# A nanobody against a Lactococcus universal stress protein

The surface covered by this nanobody consisted of a helix face and several neighbouring loops on a universal stress protein from Lactococcus. Every structure and every verdict on binding below came from computation, not measurement.

Target sequence: MSNYKKVLVPLDGSENSYKALREAAEIARFNNDELFILTVQDDGSLYGHALPILKQNYTKASEMILQKALDIVKDILNPQTFVVVGSPKRQIVEFATEQKADLIVIGATGSNYFERMTLGSTTAYVVNHAPCHVTVVR

Starting nanobody: EVQLVESGGGLVQPGGSLRLSCAASGGTSSSNLMGWFRQAPGKEREFVAAIDRLLDITAYADSVKGRFTISADNSKNTAYLQMNSLKPEDTAVYYCAKDDDDYDSDWGQGTLVTVSS

Co-folded model of the target and the binder:
Amino acid sequence: MSNYKKVLVPLDGSENSYKALREAAEIARFNNDELFILTVQDDGSLYGHALPILKQNYTKASEMILQKALDIVKDILNPQTFVVVGSPKRQIVEFATEQKADLIVIGATGSNYFERMTLGSTTAYVVNHAPCHVTVVR
Amino acid sequence: EVQLVESGGGLVQPGGSLRLSCAASGGTSSSNLMGWFRQAPGKEREFVAAIDRLLDITAYADSVKGRFTISADNSKNTAYLQMNSLKPEDTAVYYCAKDDDDYDSDWGQGTLVTVSS
């Protein structure tokens, strides 16, 4: 009996998020884990009049993000992809809770590193609120 | 707390061009939506344009589509609104706005654009 684990990778289309995906794929392959790939569509509430246009464009972007992700992890048998709508930081934590993820692998989000590693607001929130272990990829 | 400072407003003749800038400071970066609203005298504030700076997704009000272009320079934490073919109807105070992760909105002080002969 293998010890399956659920590894969650949030993607936002940044290179740092794809670096996190590659690390997560290595972990999942080594441990024979399930790989859950999540992208969150921002709900854009301030821009209500533009919302229908933004949603369509976000849907197209999500499809491209996930297709690139599947190409990167094509050697993983049956990775699972998901799209949710809402605040990225809240949806990542909620999704991890609902799916009972064992590990979140997340990018440090595009910021330059100064005296210390700079975490984006999404990554900082996830580190502080996640229901499981979190690995931050630089 | 993010501070937004608009610049680039002024007086221009019909058919002219202006470029507005919105510099963000005082907080960690945003990879969120930034955009522009405007308010003409006696009217409600209305949407003009928005950009998602990470995904480079843009949206425009119908009244400005084809004439205005929104862009961003993430290295300067700045959004730009290039306004071409300006009309008297474009006269307004233009506000930069940014959504916060906590659904609070940040607004600039506004910059006046006047299109008149």

Numbering runs sequentially along each chain and follows no antibody scheme. Substitutions were always in the binder, mostly in its three binding loops, CDR1 to CDR3. Each candidate was built on the best design so far and compared with it.

## The binding loops and their target partners

For the candidate with Leu55 to Gln and Tyr103 to Phe, predicted affinity fell sharply relative to the starting design. Leu55 had rested on target Tyr58, while Tyr103 had hydrogen-bonded to target Asp43 and the backbone of target Ser87. No reliable binding arrangement emerged, and either the more polar glutamine or the missing tyrosine hydroxyl could have been responsible.

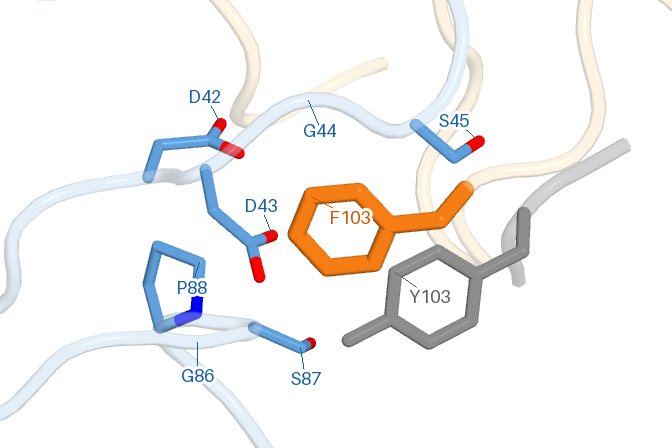
Tyr103 to Phe near target Asp43 and Ser87, with the old side chain gray, the new one orange and target residues blue. In every panel, a dashed line is a polar contact in that particular model; the discussion ignores those that don't recur across predictions.

In this binder, Met34 to Ile did not appreciably alter predicted binding. Methionine had made no consistent target contact and isoleucine only grazed target Tyr47, so the starting design stayed.

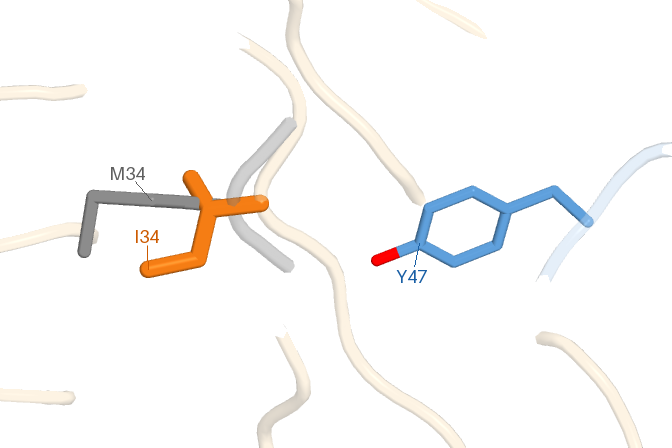
Met34 to Ile beside target Tyr47.

Carrying Leu33 to Gln and Asp52 to Glu, the nanobody was predicted to be a weaker binder. Leu33 had lain against target Tyr47 and Leu54, and Asp52 had hydrogen-bonded to target Tyr58. The candidate could not be placed with confidence. An amide may have suited those hydrophobic neighbours poorly, or the longer acid may have misaligned the hydrogen bond.

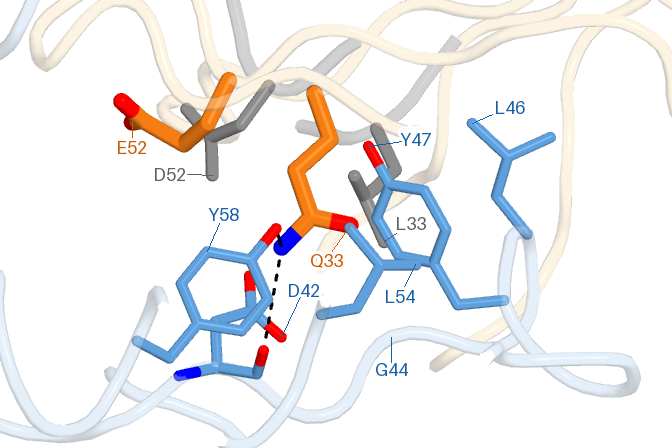
Leu33 to Gln and Asp52 to Glu among target Tyr47, Leu54 and Tyr58.

Consider Leu33 to Ile with Leu54 to Val, which worsened computed binding. Leu33 had met target Tyr47 and Leu54, while the binder's own Leu54 had met target Asp12 and Ser14. The new contacts were uncertain. Both replacements branch close to the backbone, so they may have fitted differently despite remaining hydrophobic.

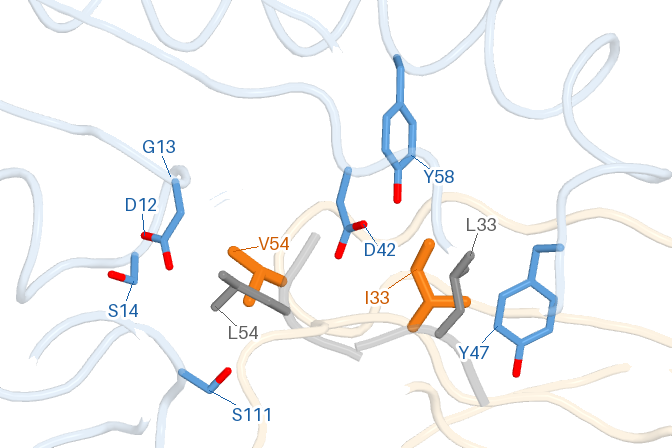
Leu33 to Ile and Leu54 to Val with target Asp12, Ser14 and Tyr47.

The thing to know about Leu54 to Lys is that it weakened the modelled interaction. Lysine might have been expected to pair with target Asp12, which leucine had touched, but no dependable complex resulted. A nearby opposite charge was evidently not enough, and the starting design remained the best so far.

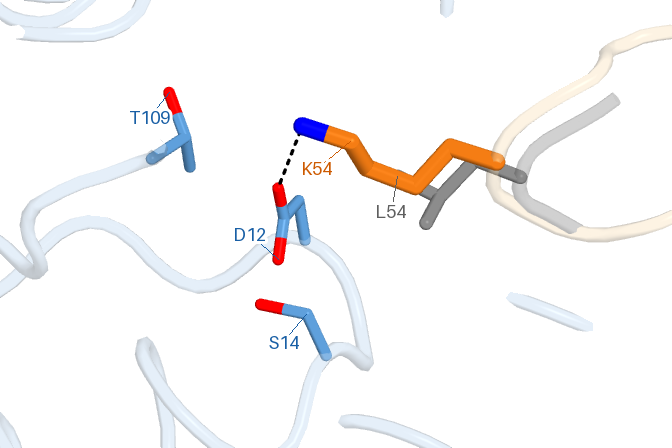
Leu54 to Lys near target Asp12, Ser14 and Thr109.

## CDR3 and the target loop from Asp42 to Tyr47

The Asp99 to Arg candidate's predicted grip was far tighter than before, and it became the best design so far. Aspartate had touched target Leu46 and hydrogen-bonded to its backbone. Arginine instead formed salt bridges with target Asp42 and Asp43 and a hydrogen bond to the backbone of target Ser45. The binder shifted, and its Tyr103 lost hydrogen bonds, but putting a positive charge beside this acidic loop probably outweighed that cost.

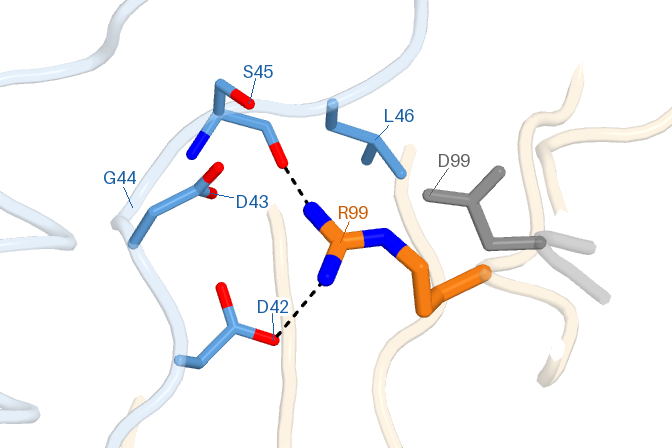
Asp99 to Arg beside target Asp42, Asp43, Ser45 and Leu46.

With Ile57 to Asn and Asp104 to Phe, predicted affinity fell far below that of the Arg99 design. Ile57 had leaned on target Asn57 and Tyr58, and Asp104 had hydrogen-bonded to the backbone of target Tyr47. The candidate's placement was unresolved. Lost hydrophobic contact, lost hydrogen bonding or both may have mattered.

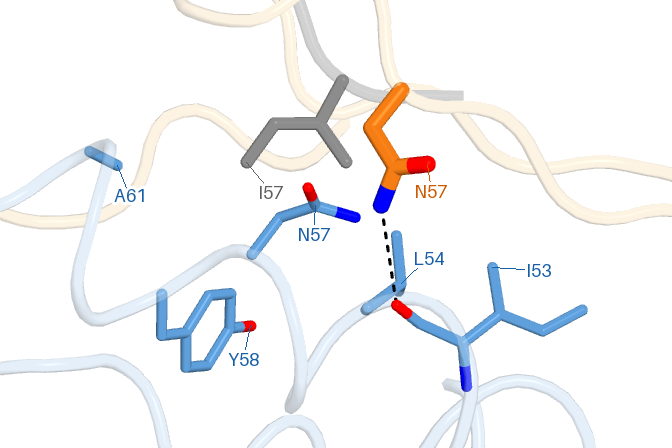
Ile57 to Asn near target Leu54, Asn57 and Tyr58.

## CDR2, the target helix and the target's Asp12 loop

Together, Asp52 to Trp and Ile57 to Tyr boosted predicted binding, and both were carried forward. Trp52 gave up aspartate's hydrogen bond to target Tyr58 but spread across target Asn57, Tyr58 and Ala61. Tyr57 hydrogen-bonded to target Asn57 and extended to target Lys60, Ala61 and Met64. The binder shifted again, bringing its Asn32 to the backbone of target Asp12. The broad rings plausibly covered the helix more fully.

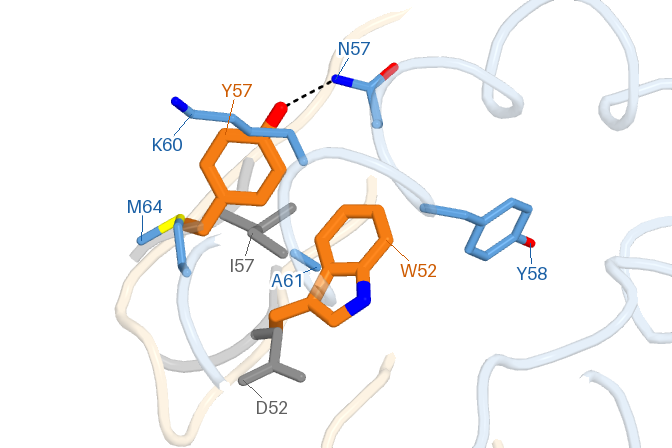
Asp52 to Trp and Ile57 to Tyr along target Asn57, Tyr58, Ala61 and Met64, with the old binder laid onto the new pose.

Carrying Ser29 to His and Leu54 to Phe, the nanobody was predicted to be a stronger binder, and it became the best design so far. His29 just brushed target Ser121, where serine had had no steady partner. Phe54 kept leucine's contacts with target Asp12, Gly13 and Ser14 and added target Gly110, while binder Thr28 reached target Thr118. Glycines leave backbone exposed for a flat ring to lie on, which may have helped, although neither substitution was tested alone.

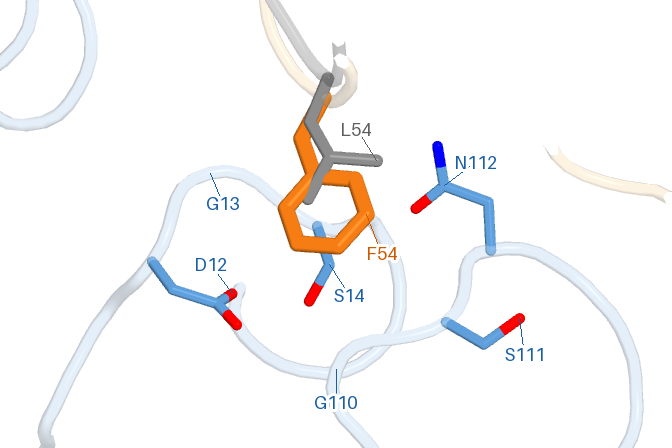
Leu54 to Phe among target Asp12, Gly13, Ser14 and Gly110.

Consider next Leu55 to Lys with Thr58 to Tyr, which greatly worsened computed binding. Leu55 had by then settled against target Ala61, Met64 and Ile65, whereas Thr58 hardly reached target Asn57. A charge in that hydrophobic patch was a plausible cause, but the new geometry was unreliable and the tyrosine could not be ruled out.

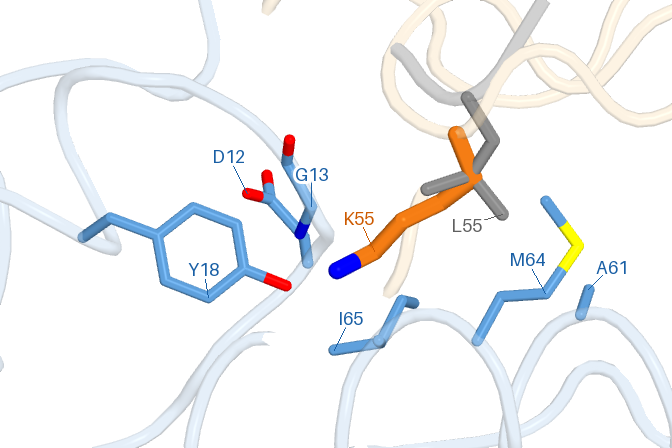
Leu55 to Lys near target Ala61, Met64 and Ile65, with the candidate laid onto the earlier design's pose.

The point about Phe54 to Tyr with Leu55 to Ile is that it left the modelled interaction about the same. Tyr54 kept the ring's contacts and added a hydrogen bond to the backbone of target Gly110, while Ile55 covered the same patch as leucine. Neither was adopted.

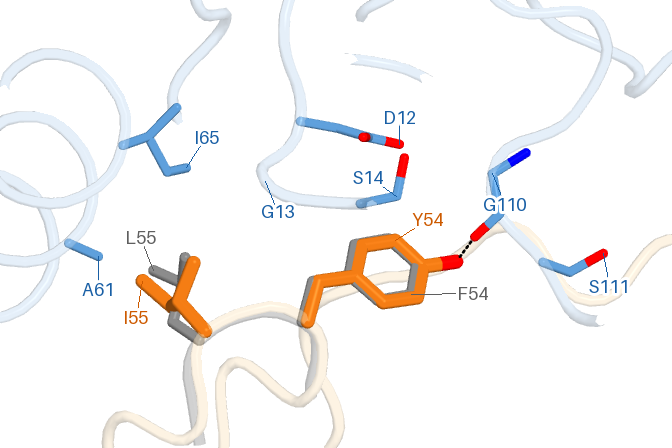
Phe54 to Tyr and Leu55 to Ile with target Asp12, Ala61, Ile65 and Gly110.

## CDR1, CDR3 and target Leu46

With His29 to Phe and Ser105 to Arg, the predicted grip was looser than before. Phe29 lost histidine's faint touch on target Ser121. Arg105 lay against target Leu46 but lacked serine's hydrogen bond to that residue's backbone, a loss that may have contributed.

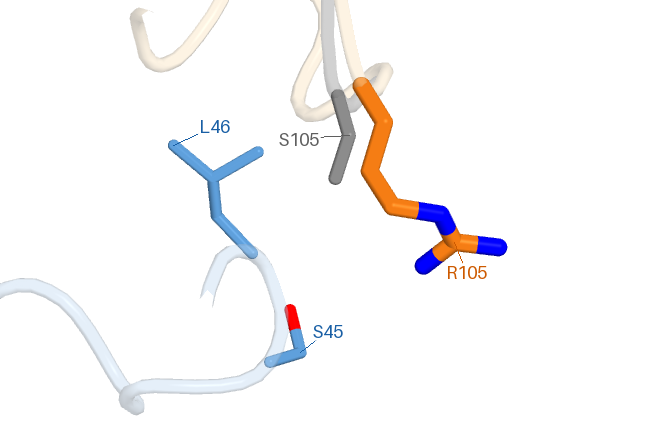
Ser105 to Arg beside target Ser45 and Leu46.

For Met34 to Asn with Ser105 to Leu, predicted affinity fell steeply. Asn34 lost methionine's glancing contact with target Tyr47, and Leu105 traded the hydrogen bond to target Leu46 for simple packing. Several other contacts rearranged too. Both replacements of Ser105 suggested that its small hydroxyl side chain was useful, though neither isolated it.

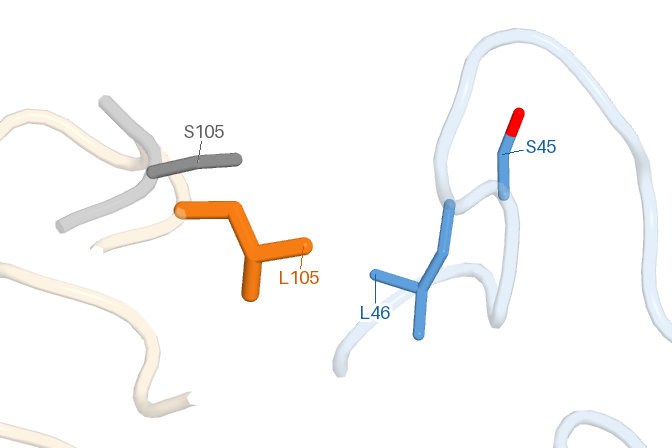
Ser105 to Leu beside target Ser45 and Leu46.

## CDR2 and CDR3 across the loops and helix

In this binder, Phe54 to Tyr with Thr58 to Arg did not noticeably alter predicted binding, and the pair was not kept. Arg58 lost threonine's marginal contact with target Asn57. Tyr54 again hydrogen-bonded to the backbone of target Gly110 without evident benefit, perhaps because that bond merely replaced bonds to water.

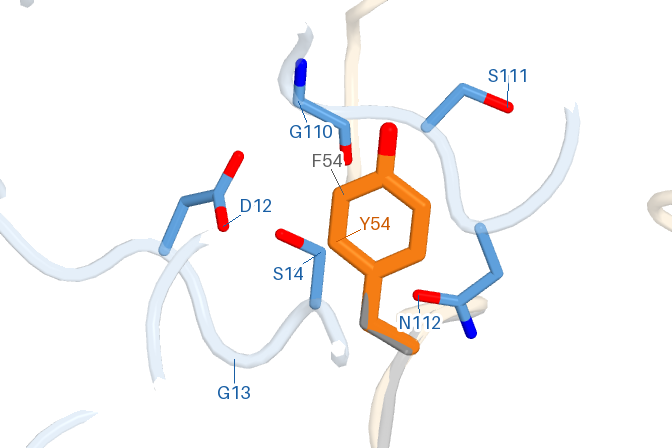
Phe54 to Tyr near target Asp12, Ser14 and Gly110.

Carrying Phe54 to Ile and Arg99 to Asp, the nanobody was predicted to be a far weaker binder. Ile54 retained target Gly13 and Ser14 but lost target Asp12 and Gly110. Asp99 gave up the salt bridges and put a negative charge near target Asp42, and the binder shifted. This agreed with the earlier gain from arginine alone, although losing the ring may also have hurt.

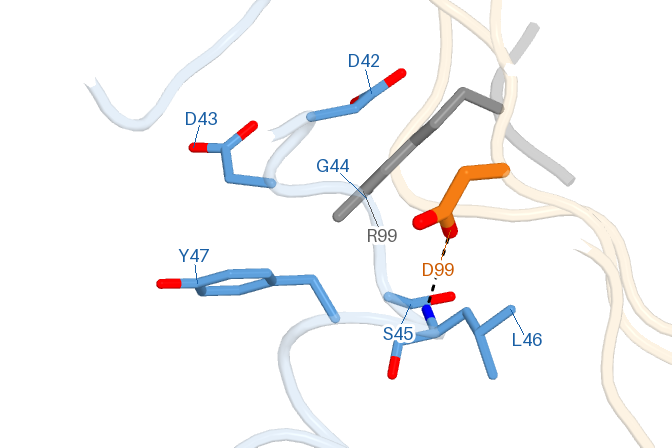
Arg99 to Asp beside target Asp42, Asp43 and Leu46.

Consider Tyr57 to Val, which by itself made computed binding much worse. Valine still touched target Asn57 and Met64, but lost the hydrogen bond to the former and the contacts with target Lys60 and Ala61. Tyrosine's reach and hydroxyl probably supplied what a short hydrophobic side chain could not.

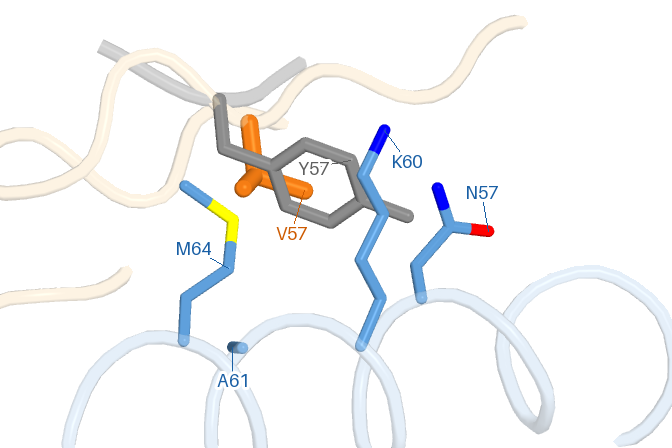
Tyr57 to Val along target Asn57, Lys60, Ala61 and Met64.

## The whole interface

The best design overall carried Ser29 to His, Asp52 to Trp, Leu54 to Phe, Ile57 to Tyr and Asp99 to Arg. It was predicted to bind far better than the start, with a confidently modelled interface.

Final nanobody: EVQLVESGGGLVQPGGSLRLSCAASGGTHSSNLMGWFRQAPGKEREFVAAIWRFLDYTAYADSVKGRFTISADNSKNTAYLQMNSLKPEDTAVYYCAKRDDDYDSDWGQGTLVTVSS

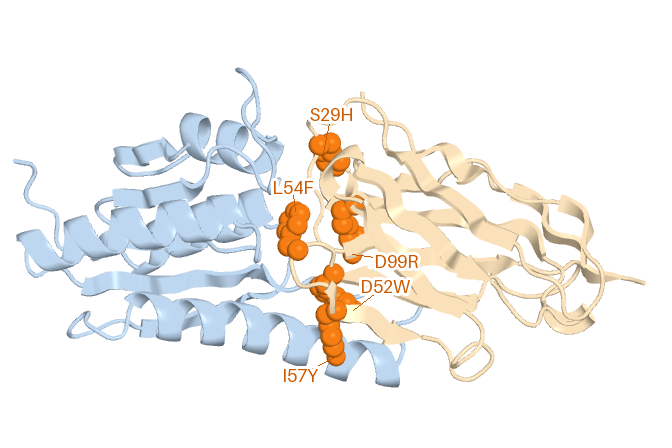
The final complex, with the target pale blue, the binder pale orange and side chains that differ from the start as orange spheres.

The predictions most clearly favored arginine at binder position 99, facing target Asp42 and Asp43, and tyrosine at binder position 57, stretched along the helix. Each was supported by a single substitution. Paired substitutions pointed less directly to the binder's other preferences: tryptophan at 52 on the helix, phenylalanine or tyrosine at 54 against the glycine-bearing loops, leucine or isoleucine at 55 in the hydrophobic patch, leucine at 33, and the hydrogen-bonding Tyr103 and Ser105.

The predictions disfavored an acid at binder position 99, a short side chain at 57 and lysine at 54. More tentatively, they argued against polar or charged residues at 55 and bulky replacements at 105.